The target, a DUF306 domain-containing protein from Alphaproteobacteria, presents a mixed surface: hydrophobic side chains on its strands, an exposed tryptophan on a helix, and acidic loops alongside. A nanobody has to cover the nonpolar parts while accommodating the charges around them.

Target sequence: MRAALLLLALGTAAQAGPYPYDGLYRPDADWAEGWDCQSVGIDGGALAVRGGQFFGVENTCTLSNPTQIRDMDATLYDATCTGEGMTSTERLMLMRLPDGLAVIRDGSVAQLRRCD

Starting nanobody: EVQLVESGGGVVQPGGSLRLSCAASGFTISNYAMYWYRQAAGIERELIASIFSDGRTRYVDSVKGRFTISRDNSENTMYLQMNSLRAEDTGLYYCAKLRDGLRSYAQSPTDRFYWGQGTLVTVSS

Co-folded model of the target and the binder:
Amino acid sequence: MRAALLLLALGTAAQAGPYPYDGLYRPDADWAEGWDCQSVGIDGGALAVRGGQFFGVENTCTLSNPTQIRDMDATLYDATCTGEGMTSTERLMLMRLPDGLAVIRDGSVAQLRRCD
Amino acid sequence: EVQLVESGGGVVQPGGSLRLSCAASGFTISNYAMYWYRQAAGIERELIASIFSDGRTRYVDSVKGRFTISRDNSENTMYLQMNSLRAEDTGLYYCAKLRDGLRSYAQSPTDRFYWGQGTLVTVSS
């Protein structure tokens, strides 16, 4: 009885699945320390992952075709990005960090910090 | 096309003052964060001041209290007032605007920002 109750309490887990990175973020760097963590998609505001989308600075990417990386908290996506009247496609991997998120592209890595 | 043109650099004695300007074209300065960087010979560019679209400002400790970032939205121009200048303030001063899209959070400042050509500040005794 008591052991079963403890197992139920320990059984609560964070969101799982192919899109587990929802949240508000900002660049994890000194130049971004003044970001407001409220104005999604605006320079000096916030970045967001939400509903299968990545919201960058004046740019929105739809994330599809998830490939979860074995033995890592990382998922590779197809990213279809729109901004300033342009549409592009690329590969984009999201990897959870202790206090944030790594955004990994072919040849580039950005470290983000969670706003909360 | 985004263009940034710095001006106002020069030679000044320690303790002196200079005001730098950054004339922007191809975008409306009030809609974006704007940044001042400086680069001493043989060193990476370093952030020194930021002004955000809502008017909030931030400074690195080495210039806090001596430098003031501001802008005139009607002239589409950003300024850096530099007071109590020291020899270690010598360098090339750049204004910067964050690129759009995924480039906006690239690790390298060179790839992350649009840059002007810089204006040279020399503080010599």

All structures and binding effects here are computed by a prediction model, and none is measured in the laboratory. Numbering runs sequentially along each chain, without an antibody scheme. Each mutant is made from the parent, the best design so far, and compared with it.

Valine in place of Arg56 in CDR2, with lysine in place of Leu98 and leucine in place of Arg112 in CDR3, comes out far behind in the prediction. In the parent, Arg56 hydrogen-bonds to the backbone of target Gly34, Leu98 lies against target Trp31, Trp35 and Asp43, and Arg112 also touches that Trp31. The mutant cannot be placed reliably, so its contacts are unknown.

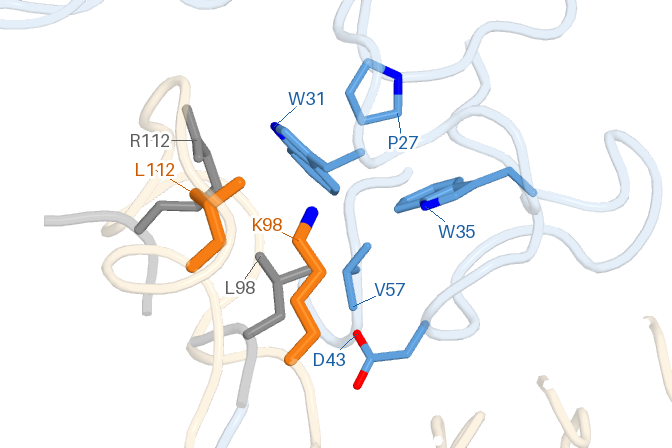
Lysine in place of Leu98 and leucine in place of Arg112 near target Trp31 and Trp35, with old side chains gray, new ones orange and target residues blue. These views use one predicted model apiece and draw its polar contacts as dashes; the text goes by what most predictions agree on, which may be fewer bonds.

With valine in place of Ser50, lysine in place of Leu98 and phenylalanine in place of Gln107, predicted binding is greatly reduced. Ser50 originally grazes target Trp31 and Gln107 rests on target Val109, but the mutant has no dependable pose. Lys98 is common to both mutants so far, suggesting a cost for burying charge beside the tryptophans, though neither isolates it.

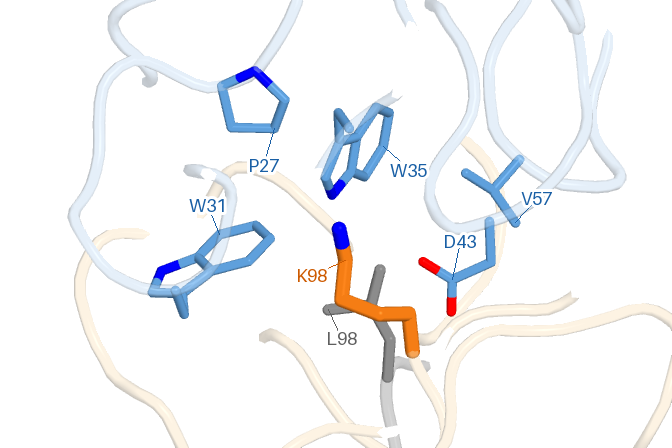
Lysine in place of Leu98 near target Trp31, Trp35 and Asp43.

Tryptophan in place of Gly101, with valine in place of both Ser104 and Tyr105, leaves predicted binding about unchanged. Position 101 trades a backbone hydrogen bond with target Val57 for packing against target Phe54, Gly56, Asn59 and Cys61. Position 104 leaves target Val57, and position 105 leaves target Leu47 and Phe54. Gains and losses along CDR3 may cancel.

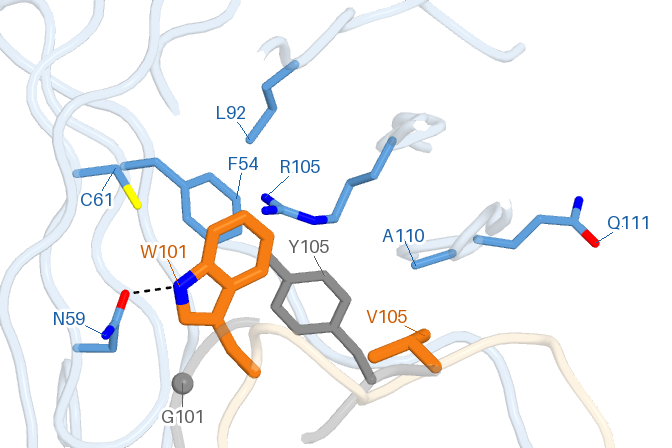
Tryptophan in place of Gly101 and valine in place of Tyr105 near target Phe54, Cys61 and Ala110.

Isoleucine in place of Leu102 comes out level in the prediction. The leucine reaches target Phe54, Cys61, Glu90, Leu92 and Arg105, while its isomer keeps only the last. The contacts do not explain why this costs so little.

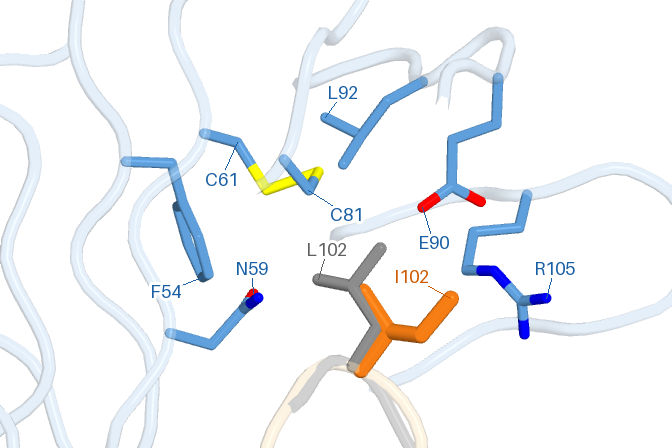
Isoleucine in place of Leu102 near target Phe54, Leu92 and Arg105.

Lysine in place of Ala33, in CDR1, is predicted to weaken binding sharply. The alanine just brushes target Asp43, and the mutant yields no trustworthy pose. Despite the nearby acid, this spot may be too enclosed for a long, charged side chain.

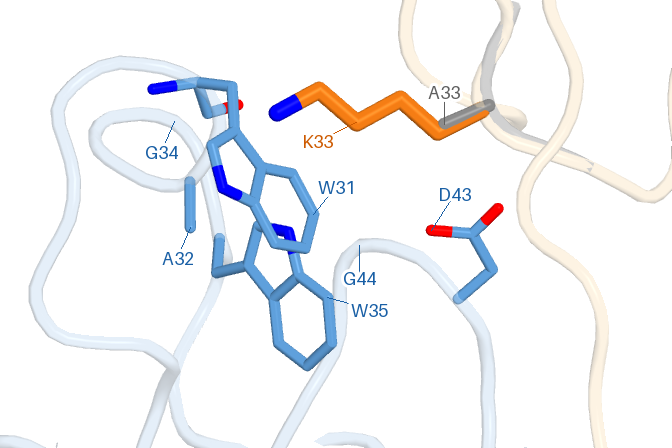
Lysine in place of Ala33, laid onto the parent's pose near target Asp43 and Gly44.

Phenylalanine in place of Gly101 comes out far ahead in the prediction. The backbone bond to target Val57 gives way to ring packing against target Trp31 and Val57, and the pose shifts. Binder Tyr32 now hydrogen-bonds to target Glu84, and binder Tyr35 to the backbone of target Trp31, while binder Asp100 escapes the like charge of that glutamate. Both nonpolar burial and the new pose plausibly help. This mutant becomes the parent.

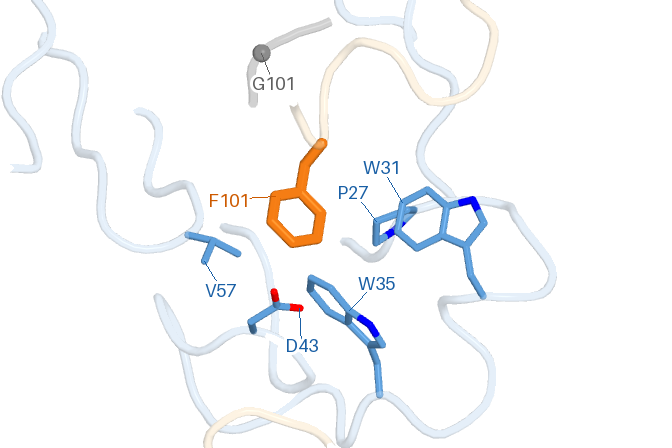
Phenylalanine in place of Gly101 near target Trp31 and Val57, with the old binder laid onto the new pose.

Glycine in place of Phe101, leucine in place of Tyr105 and serine in place of Gln107 together improve predicted binding. The pose shifts again, and Gly101 recovers its bond to target Val57. Where Tyr105 touches target Ala110 and Gln111 and bonds to the Asp28 backbone, Leu105 settles on the hydrophobic strand residues Phe54, Val103 and Ala110 of the target. Gln107 has no stable partner, whereas Ser107 hydrogen-bonds to target Ser108 and the Val109 backbone. The smaller pair may let CDR3 lie closer to the strand, though their contributions cannot be separated. All three edits carry forward.

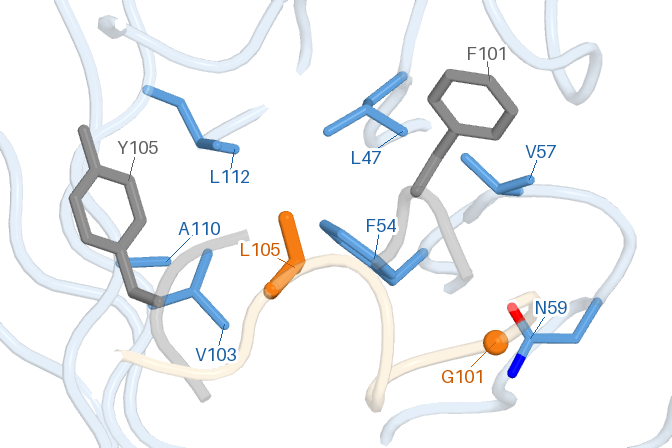
Leucine in place of Tyr105 and glycine in place of Phe101 near target Phe54, Val57 and Val103, with the old binder laid onto the new pose.

Threonine in place of Ser107 makes no clear difference to predicted binding. It keeps the bond to the backbone of target Val109 and loses those to target Ser108, which therefore seem dispensable here. Serine stays.

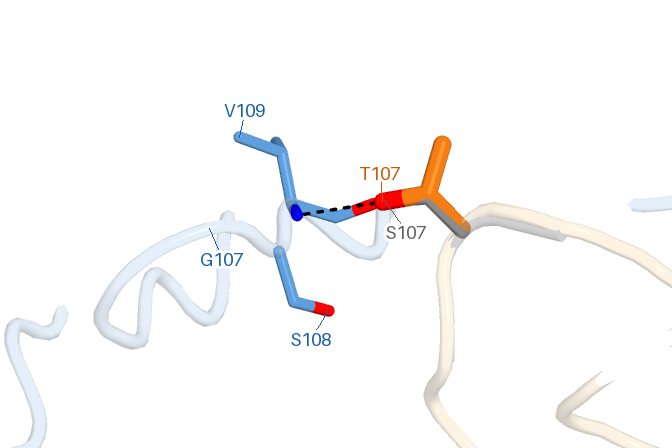
Threonine in place of Ser107 near target Ser108 and Val109.

Histidine in place of Ala33, phenylalanine in place of Gly101 and glutamine in place of Ser107 fall far behind in the prediction. His33 hydrogen-bonds to target Asp43, and Phe101 now lies among target Phe54, Cys61 and Leu92. However, Gln107 loses the serine's strand bonds and binder Leu98 leaves target Trp35. The added bulk may disturb the fit, but no single edit can be blamed.

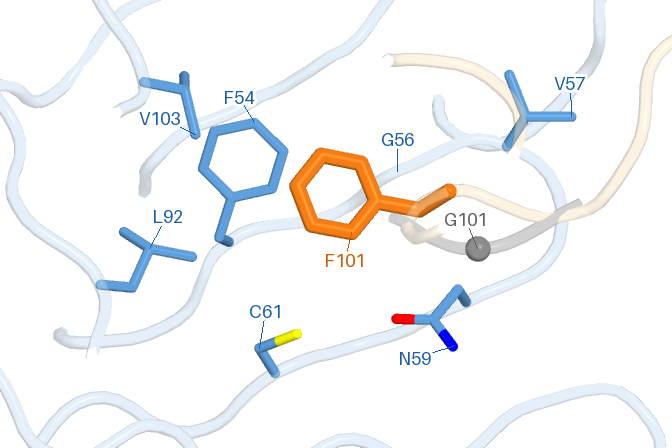
Phenylalanine in place of Gly101 near target Phe54, Cys61 and Leu92.

Valine in place of Tyr32, asparagine in place of Asp100 and tryptophan in place of Leu105 greatly reduce predicted binding. Asn100 replaces a charge repulsion with a hydrogen bond to target Glu84, and Trp105 keeps the leucine's partners. Val32, though, loses the tyrosine's packing and hydrogen bond with target Glu58, and binder Leu102 leaves target Phe54 and Cys61. These losses may outweigh the electrostatic relief.

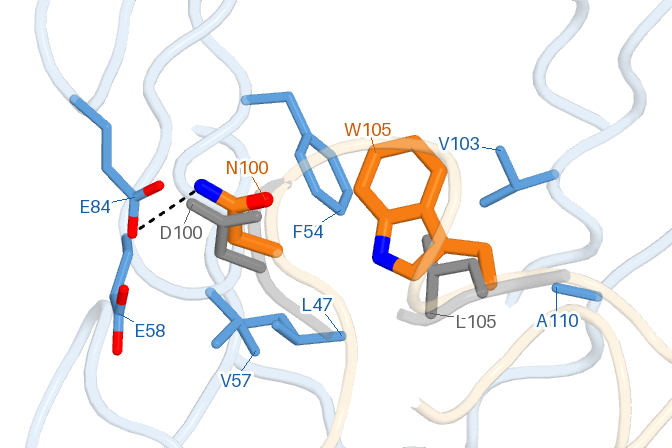
Tryptophan in place of Leu105 and asparagine in place of Asp100 near target Phe54, Glu58 and Glu84.

Phenylalanine in place of Leu98, tyrosine in place of Leu102 and aspartate in place of Ser107 are predicted to weaken binding severely. In a shifted pose, Phe98 keeps target Trp31 but loses Trp35 and Asp43. Tyr102 no longer fills the target pocket around Phe54, Cys61, Cys81 and Leu92, and Asp107 retains none of the serine's bonds. Loosening several CDR3 anchors at once probably accounts for the drop.

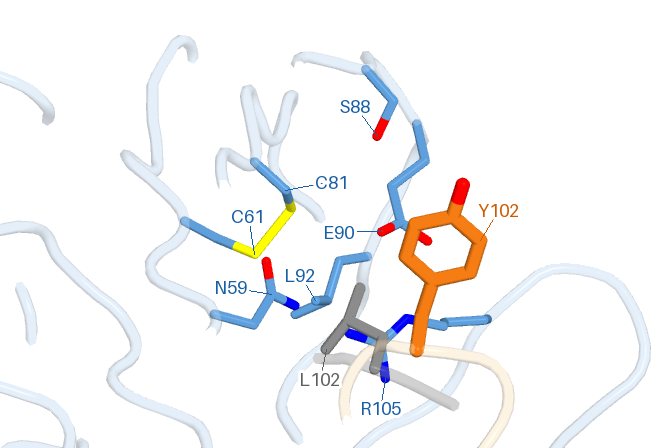
Tyrosine in place of Leu102 near target Cys61, Cys81, Leu92 and Arg105.

With glutamate in place of Asp100, predicted binding is essentially unchanged. The aspartate sits near target Glu58 and Glu84. The longer side chain rests against the latter but still carries a like charge, so repulsion presumably persists.

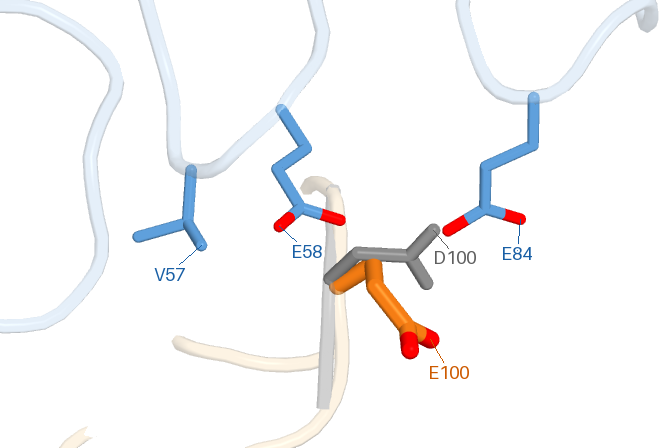
Glutamate in place of Asp100 near target Glu58 and Glu84.

Isoleucine in place of Ala33 is predicted to strengthen binding. Where alanine scarcely reaches target Asp43, isoleucine fits against both Asp43 and Gly44, and its backbone hydrogen-bonds to the aspartate. It seems to fill spare room without the charge that lysine brings. Elsewhere, target Ser108 gains a bond to the backbone of binder Leu105 and loses one to binder Ser107. This mutant becomes the parent.

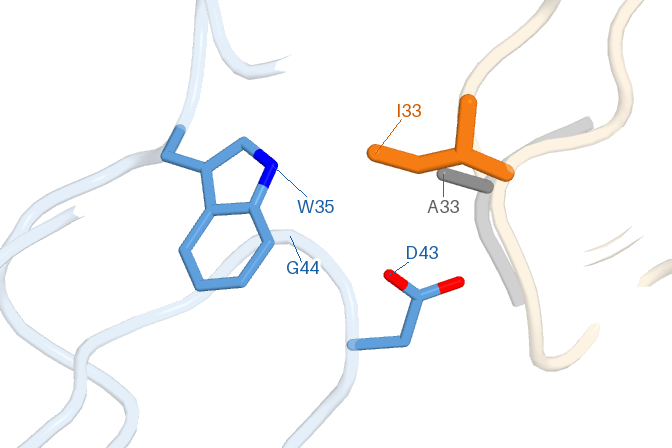
Isoleucine in place of Ala33 near target Trp35, Asp43 and Gly44.

Threonine in place of Phe52, valine in place of Arg103 and isoleucine in place of Ser107 come out far behind in the prediction. In the parent, Phe52 covers target Gly34, Arg103 skims target Arg105, and Ser107 bonds to the strand. Losing a ring and a hydroxyl could both matter, but the mutant's pose is too uncertain to tell.

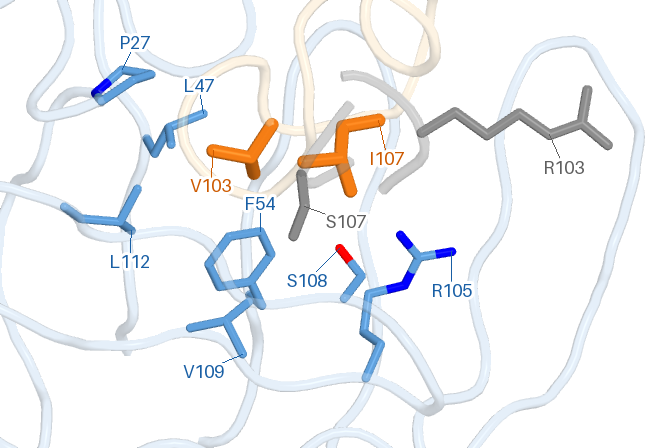
Valine in place of Arg103 and isoleucine in place of Ser107, laid onto the parent's pose near target Arg105, Ser108 and Val109.

Valine in place of Phe113, late in CDR3, reduces predicted binding greatly. The phenylalanine lies against target Trp31, while valine finds no lasting contact. Binder Tyr35 also loses its packing and hydrogen bond to that tryptophan, suggesting that the ring supports a larger cluster.

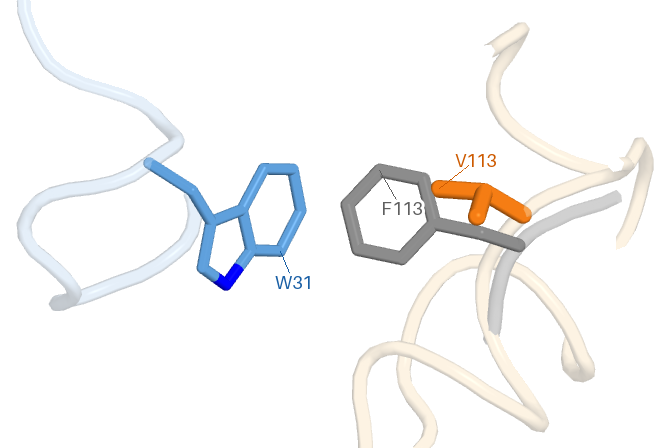
Valine in place of Phe113 near target Trp31.

Lysine in place of Arg58, in CDR2, ties with the parent in the prediction. Both side chains lie against target Glu33, so either long cation appears to serve. Arginine stays.

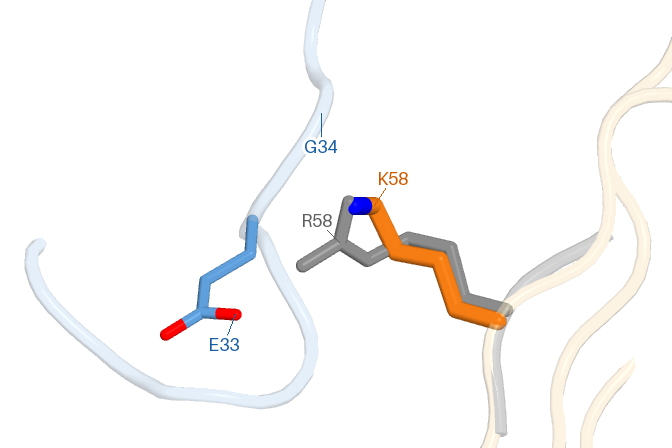
Lysine in place of Arg58 near target Glu33 and Gly34.

Leucine in place of Phe113 is predicted to weaken binding greatly. As with valine, both this position and binder Tyr35 lose hold of target Trp31. Hydrophobicity alone seems insufficient without the reach and flat face of the ring.

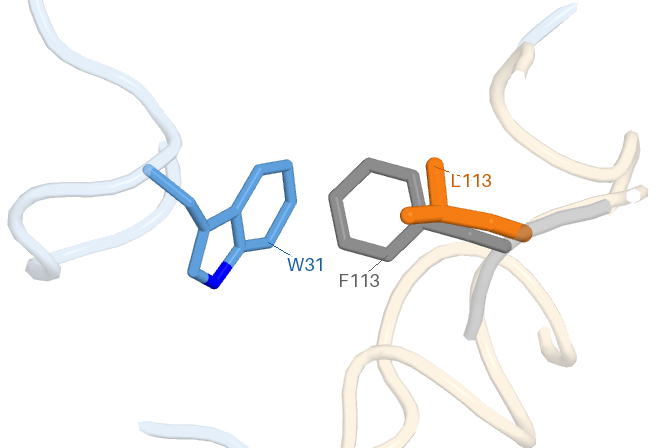
Leucine in place of Phe113 near target Trp31.

The best design overall carries isoleucine in place of Ala33, leucine in place of Tyr105 and serine in place of Gln107. It comes out far ahead of the start in the prediction, with a confidently modelled interface.

Final nanobody: EVQLVESGGGVVQPGGSLRLSCAASGFTISNYIMYWYRQAAGIERELIASIFSDGRTRYVDSVKGRFTISRDNSENTMYLQMNSLRAEDTGLYYCAKLRDGLRSLASSPTDRFYWGQGTLVTVSS

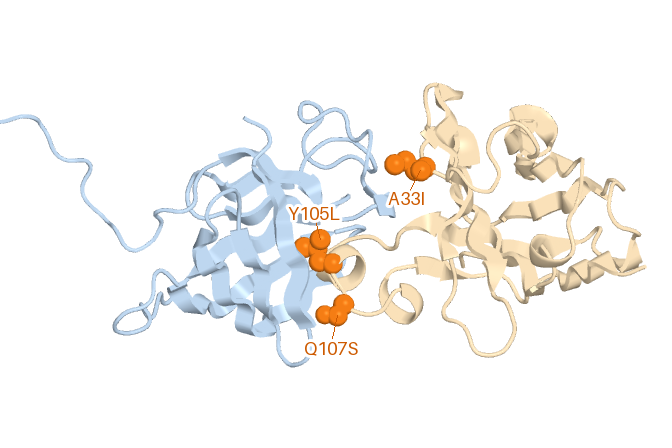
The final complex, with the target pale blue, the binder pale orange and side chains that differ from the start as orange spheres.

The predictions favor a binder that surrounds target Trp31, using an aromatic ring at position 113 alongside Tyr35, framework Leu47, Leu98 and Arg112. In CDR1, they favor nonpolar isoleucine at 33 against target Asp43 and Gly44, with binder Tyr32 reaching target Glu58. Along CDR3, the preferred combination has glycine at 101 bonding to target Val57, aliphatic residues at 102 and 105 over the hydrophobic strands, and a small hydroxyl side chain at 107 beside target Val109. Isoleucine at 102, threonine at 107, glutamate at 100 and lysine at 58 are each tolerated.

The clearest things to avoid are lysine at 33 and valine or leucine at 113. Lysine at 98, and bulky or acidic residues at 107, also look unfavorable, though that evidence comes only from mutants with several edits.